The target was a bacterial protein annotated as an MFS transporter, and the sequence used may cover only one domain. Its binding site combined a helical face with a short strand and the loops around it.

Target sequence: MTSIAVVKKKGEVTIAADSLTKWGSGKESAQYIVNSSKILKIADNYVAIAGNATFKLILADYFQNITDIKLSNVNEIFSTWNTMHSELKKKYYLNAEEDKDDSIESTRIDTLIANQYGIFGVSGHRTVQEFSKFYAYGSGSDYALGCLWSTYNDDRLSSQQLGKLAIEAAAEFDDATGLPIDCHTITII

The starting design, an 88-residue minibinder: SKVDLFVMVRMDEKNARVIMGINGAQRIVDITVEEGVKRIRLGDDDVTIRKSPKQVTIIIESDKYIITIVINLQKDGSLKAKVDRKDN

Predicted structure:
Amino acid sequence: MTSIAVVKKKGEVTIAADSLTKWGSGKESAQYIVNSSKILKIADNYVAIAGNATFKLILADYFQNITDIKLSNVNEIFSTWNTMHSELKKKYYLNAEEDKDDSIESTRIDTLIANQYGIFGVSGHRTVQEFSKFYAYGSGSDYALGCLWSTYNDDRLSSQQLGKLAIEAAAEFDDATGLPIDCHTITII
Amino acid sequence: SKVDLFVMVRMDEKNARVIMGINGAQRIVDITVEEGVKRIRLGDDDVTIRKSPKQVTIIIESDKYIITIVINLQKDGSLKAKVDRKDN
């Protein structure tokens, strides 16, 4: 359960995420549920994931050993994601009830990327888009998008302010989204 | 009886890293061949991880099931897994 957003405005990009702390119902869950950032820094890129939280750990592990990470445009992101998914399919099992056809690709994962080149999304593991203004994923994404749609053209609001407003709107109405907000702002080259 | 399970394993002959998610609970486990075995509690599951030079075995046990994942390091460096599930 997560809400994540990206905003591009006036030579800046912002990526924002909620920080809802979730305590499990069991003793073990309370000890191992952590308030970790939902935004990863991978080289000069900020990456946020909505969907399976374990995929964040897998992504971090995968990229820590990769030199020359290329996420500057749609084609590079597509190629990088395809290579990663191919390698991940060799090394693990994703679902105990299914044969090997239940790959990582059957898991709903939506990813936002912000860097000095722009804002991007990867949906369904295979659809890569560059966004001209903003986008959002997660359980509260409709609230975030509505907020951004209505406020984006207010020249008084920076990309950072818009990103925070989007996650605040999601936190207000989505019970799986909660403050505080984690966000990062980058100047576009 | 549905189990939301993700496992990633990296290994060489001495070391393994296991990244797993089981029904929303998450853990990274590093294990060496010298350690041989680690046991953890993850959510409602007891997890046993065994490391030998060319193999990692993961046993996930709850009141409802036992899942066994055997991951073998191949000669070409790739990994192959076999998964077995028994319901209680």

All structures and effects on binding described here were inferred by computation, and none was observed in an experiment.

On the target, the site ran from N52 to Q64, taking in the hydrophobic L57 and I58 and the acidic D61, and from K90 to E98, taking in the Y93–N95 strand. In the starting binder, F6 and M8 of strand 1, I19 of strand 2, and Q26 and I28 of strand 3 lay against the helical face. Binder R10 and R17 formed salt bridges with target D61.

## Mutant 1: S1T/I67L

S1T/I67L left computed binding about the same, so the starting sequence remained the working design. Neither binder position, 1 in a loop or 67 in strand 7, had a lasting contact with the target before or after. Both replacements also preserved the character of the side chain, which may be why they mattered little.

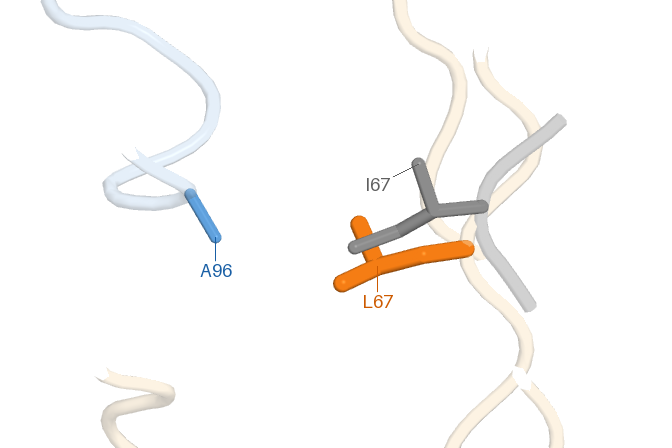
Binder replacement I67L near target A96, with the old side chain in gray, the new one in orange and the target in blue. Throughout, dashed lines are the polar contacts of just the one model drawn; the text follows the consensus of the predictions, so the two can differ.

## Mutant 2: V83A

With V83A, the ranking was essentially unchanged, and the replacement was not kept. Binder V83, in strand 8, had only grazed target Y93, and the shorter alanine made no stable contact. That light touch apparently contributed little.

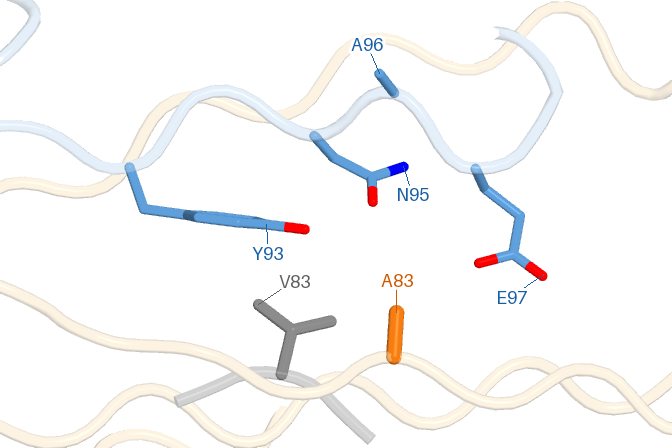
Binder replacement V83A with target Y93, N95, A96 and E97.

## Mutant 3: I71V/A81G

I71V/A81G ranked better and became the working design. Neither I71 in binder strand 7 nor A81 in strand 8 had been in regular contact with the target. Afterwards, V71 packed against target Y93 and G81 brushed it, while binder Q26 gained a hydrogen bond to the backbone of target A53. Trimming both side chains may have made room for the tyrosine ring to settle against the sheet, although neither replacement was tested alone.

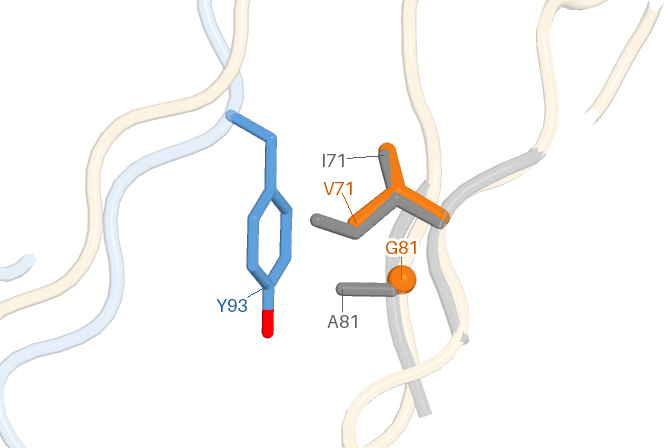
Binder replacements I71V/A81G beside target Y93, with the old binder superimposed on the new pose.

## Mutant 4: I19W

Computed binding went down with I19W, which was dropped. In the working design, I19 reached from strand 2 to target L57, I58 and D61. The mutant could not be placed reliably on the target, so its contacts were unknown. A plausible reading is that tryptophan was too bulky for the space against the helix.

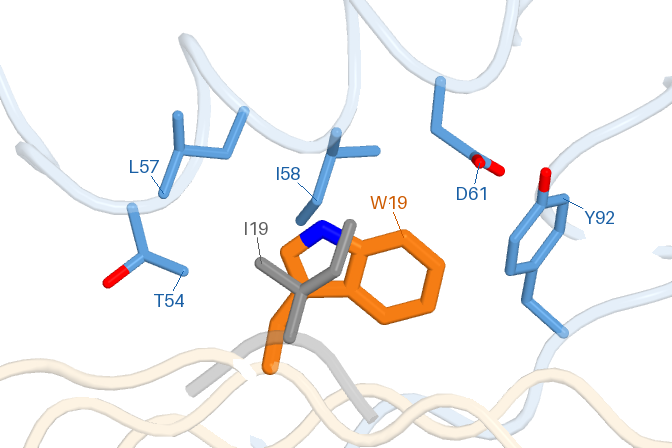
Binder replacement I19W with target T54, L57, I58, D61 and Y92.

## Mutant 5: G21L/S78W

The G21L/S78W mutant ranked worse and was set aside. Binder G21 in strand 2 had lightly touched target T54, as had S78 in strand 8 with target K90. Larger side chains at these close approaches could have crowded the interface, but the mutant's pose was uncertain, and the loss could not be assigned to either replacement.

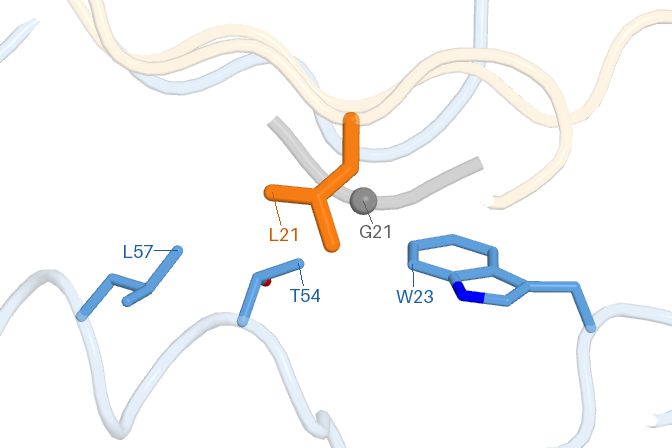
Binder replacement G21L with target W23, T54 and L57.

## Mutant 6: V7L/I19R

V7L/I19R sent computed binding far down, and neither replacement was kept. Binder V7 in strand 1 had made a backbone hydrogen bond with target N95, and I19 had covered target L57 and I58. No dependable pose emerged for the mutant. Although arginine could in principle pair with nearby target D61, its long, charged side chain probably suited the hydrophobic patch poorly. V7L may also have contributed.

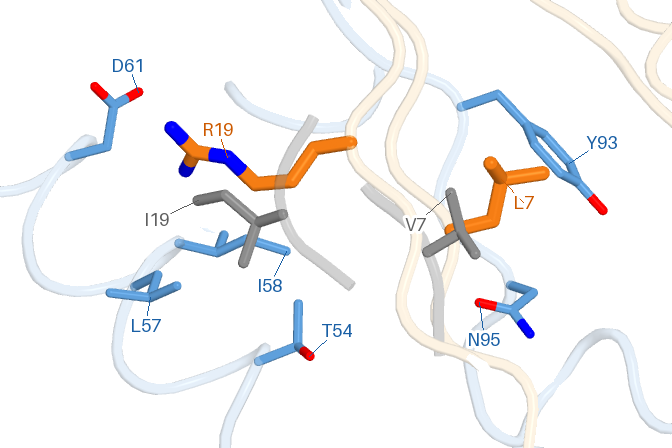
Binder replacements V7L/I19R with target T54, L57, I58, D61, Y93 and N95.

## Mutant 7: I19V

I19V ranked worse, so the working design kept its isoleucine. Valine is just one carbon smaller, yet the binder no longer had a well-defined placement, perhaps because it filled the space over target L57 and I58 less completely. Together with the tryptophan and arginine mutants, this suggested that binder position 19 needed a hydrophobic side chain of closely matched size.

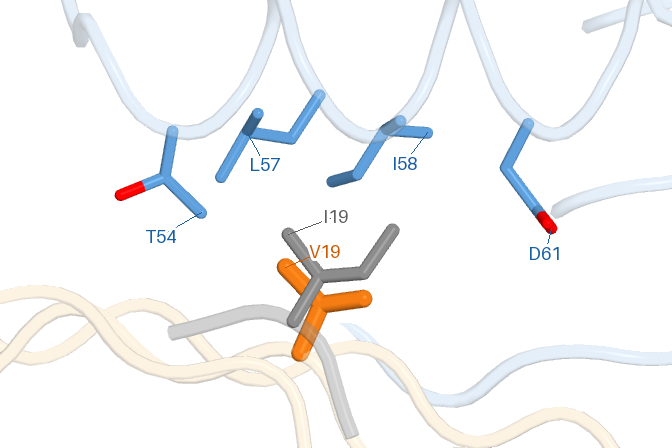
Binder replacement I19V with target T54, L57, I58 and D61.

## Mutant 8: F6M/A25E

With F6M/A25E, computed binding went up sharply, and both replacements entered the working design. Binder F6 in strand 1 had rested against target N52, T54, F55, I58 and L94. M6 kept these neighbors, except that it met Y93 in place of L94. Binder Q26 gained packing against target T54 and lost its hydrogen bond to A53.

A flexible methionine may have fitted between the target's helix and strand more easily than a rigid ring. Binder position 25, in strand 3, had no persistent target contact as either alanine or glutamate, but the pair was never separated, so the gain belonged to the two together.

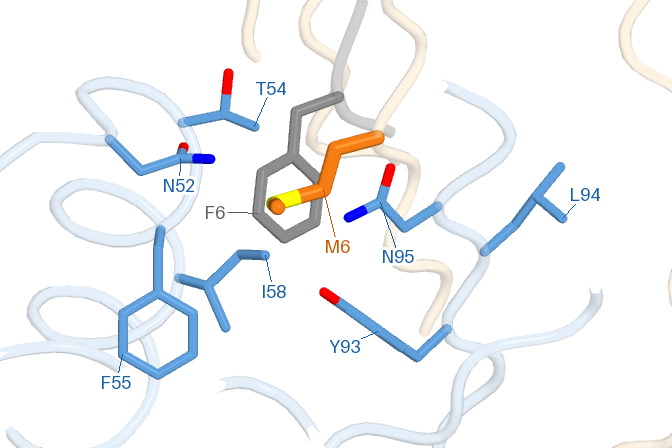
Binder replacement F6M among target N52, T54, F55, I58, Y93, L94 and N95.

## Mutant 9: K14E

K14E ranked better and was carried forward. This binder loop position made no sustained contact with the target in either form, so the contacts did not explain the gain. A longer-range effect of reversing the charge was possible but unproven.

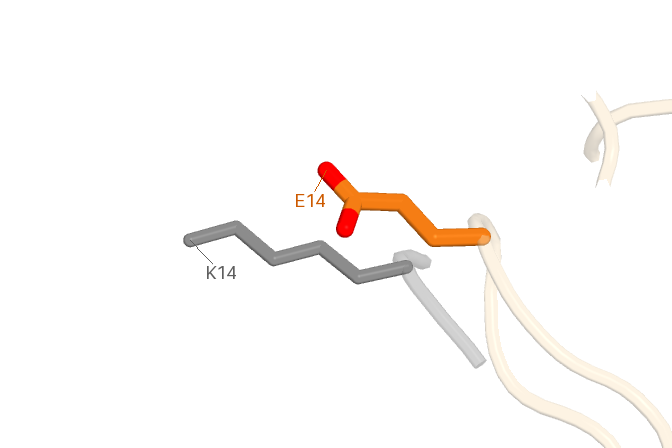
Binder replacement K14E, with no target residue near enough to be drawn.

## Mutant 10: M8Q/R85V

M8Q/R85V ranked far worse and was discarded. Binder M8 had nestled among target I58, Y92 and L94, whereas Q8 lay against I58, K91 and Y93. In strand 8, binder R85 had formed a salt bridge with target E98, and valine offered no steady contact in its place.

The binder also shifted. The backbone hydrogen bonds from its V7 to target N95 and from its V9 to target Y93 disappeared, its L5 paired with target A96, and its D4 came close to the similarly charged target E97. Putting a polar amide in a hydrophobic spot, removing the salt bridge, or both could have unsettled the strand pairing.

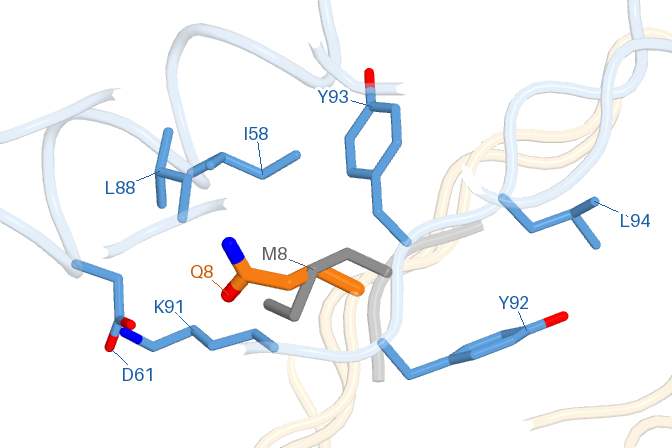
Binder replacement M8Q with target residues including I58, K91, Y92, Y93 and L94.

## Mutant 11: R10E/I28Q

Computed binding went down steeply for R10E/I28Q, leaving the working design as it was. Binder R10 had formed a salt bridge with target D61 and leaned on Y92, while I28 in strand 3 had only skimmed target L57. The mutant gave no trustworthy pose. Placing an acid near D61 was the likelier cause, though this pair alone could not establish that.

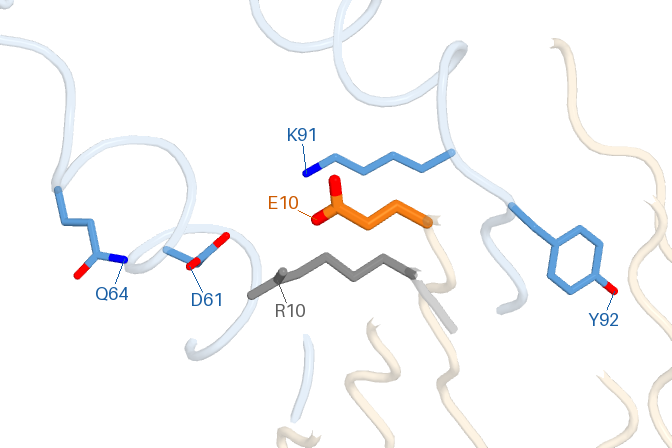
Binder replacement R10E with target D61, Q64, K91 and Y92.

## Mutant 12: R10H/M20I

The R10H/M20I mutant ranked far worse and was not adopted. Binder position 20, in strand 2, just touched target T54 both before and after. H10 lay against target K91, without the arginine's hold on D61 and Y92. The binder moved, so that its V7 paired with the backbone of target L94 instead of N95, and its V9 lost target Y93. Histidine, shorter and mostly uncharged, was probably a poor substitute in the salt bridge.

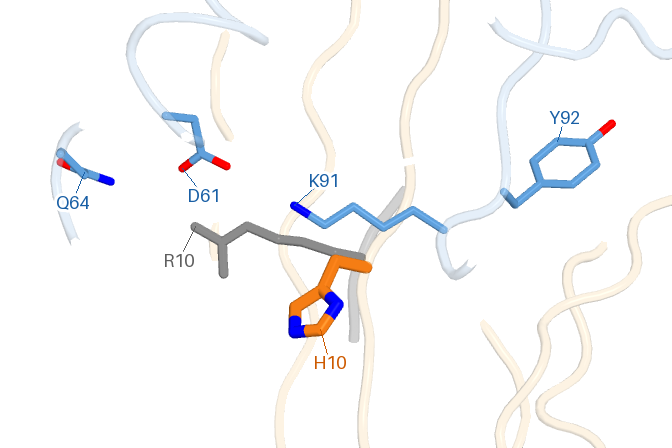
Binder replacement R10H with target D61, Q64, K91 and Y92.

## Mutant 13: R10E

On its own, R10E drove computed binding far down and was rejected. Binder E10 found a salt bridge with target K91 but sat near the negative charge of D61. Strand 1 again slipped along the target strand, and binder M8 lost its packing against target Y92. The charge reversal was therefore enough for a large predicted loss without I28Q, and the new salt bridge did not make up for it.

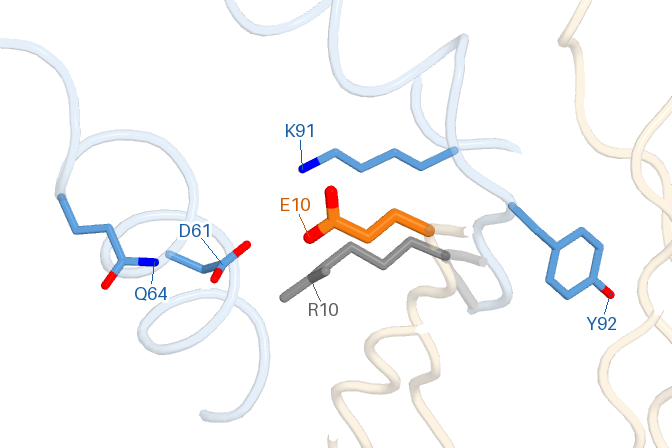
The single binder replacement R10E beside target D61, Q64, K91 and Y92.

## Mutant 14: R10N

R10N ranked far worse, and arginine stayed in the working design. Binder N10 rested on target K91, the pose shifted, and the backbone bonds to target Y93 and N95 were lost. Because asparagine is neutral, repulsion could not account for every result at this position. Histidine, glutamate and asparagine all lacked arginine's reach and firm positive charge, which appeared to keep the strands aligned by engaging target D61 and Y92 together.

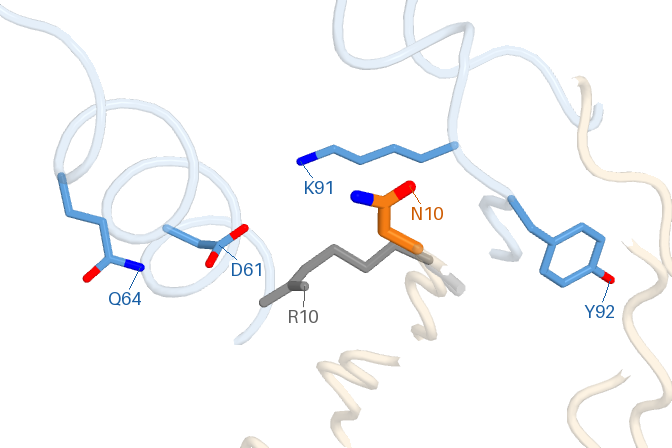
Binder replacement R10N with target D61, Q64, K91 and Y92.

## Mutant 15: V9W/L79Q

V9W/L79Q brought computed binding down by a wide margin and was not retained. Binder V9 had paired with the backbone of target Y93. Binder L79, in strand 8, had paired with that of target K90 while packing against K91 and Y92. The mutant's position on the target was unresolved. Both new residues could still form backbone bonds in principle, so the bulk of tryptophan or the polarity of glutamine may have disturbed the packing around them.

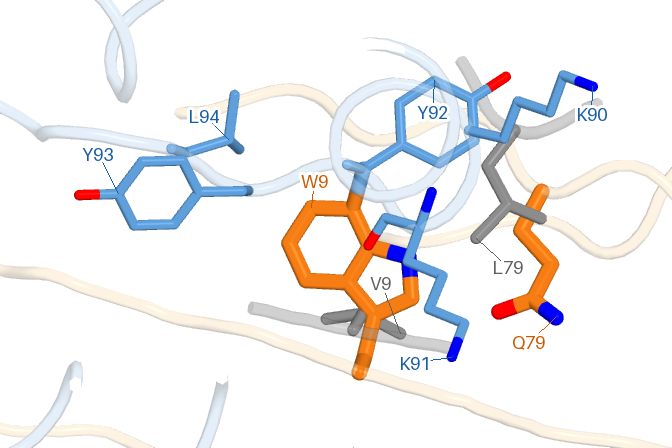
Binder replacements V9W/L79Q with target K90, K91, Y92, Y93 and L94.

## Mutant 16: V7Y

V7Y ranked worse, and the working design kept valine. Binder V7 had contributed a backbone hydrogen bond with target N95. The tyrosine packed against target Y92 and L94, but binder I69 in strand 7 lost its contact with target Y93. The large ring may have made its own contacts at the expense of a better fit nearby.

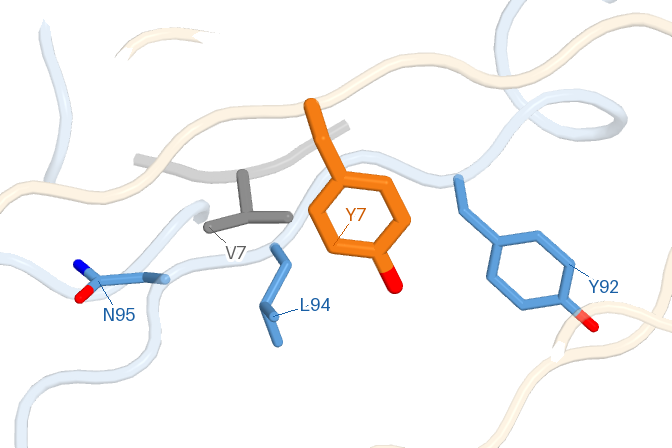
Binder replacement V7Y with target Y92, L94 and N95.

## The final design and what the target favored

The best design overall was mutant 9, which carried F6M/K14E/A25E/I71V/A81G and ranked far better than the start.

Final sequence: SKVDLMVMVRMDEENARVIMGINGEQRIVDITVEEGVKRIRLGDDDVTIRKSPKQVTIIIESDKYIITIVVNLQKDGSLKGKVDRKDN

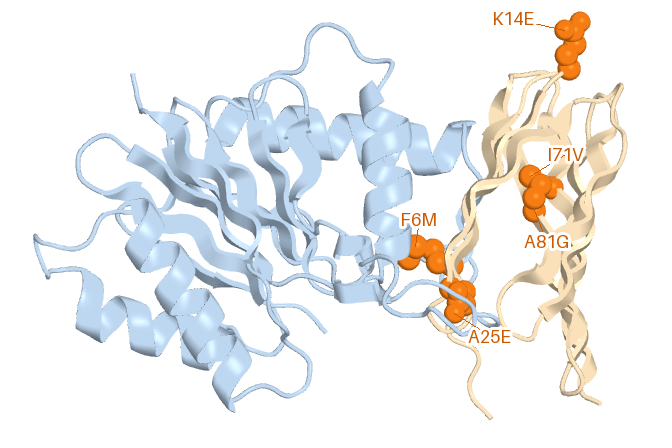
The whole final complex, with the target in pale blue, the binder in pale orange and the side chains that differ from the start as orange spheres.

The predictions favored a binder whose first strand paired with the target backbone, joining binder L5, V7 and V9 to target E97, N95 and Y93, respectively. The side chains between them carried much of the packing, with flexible, hydrophobic methionines at binder positions 6 and 8 beside target I58. Position 10 called for arginine to engage target D61 and Y92, with binder R17 also bridging to D61, and position 19 did best with isoleucine over target L57 and I58.

Around target Y93, the predictions preferred the smaller binder pair V71 and G81. Binder L79 against target K91 and Y92, and binder R85 against target E98, extended the interface, although each was changed only alongside another residue. Glutamate was favored at binder position 14 without any direct contact, while E25 was tested only together with M6.

For computed binding, the clearest things to avoid were replacing binder R10, changing the size of I19 and putting a large ring at position 7. The paired mutants also cautioned, less conclusively, against added bulk at binder positions 9, 21 and 78, polar or charged side chains at 8, 19 and 79, and loss of the positive charge at 85.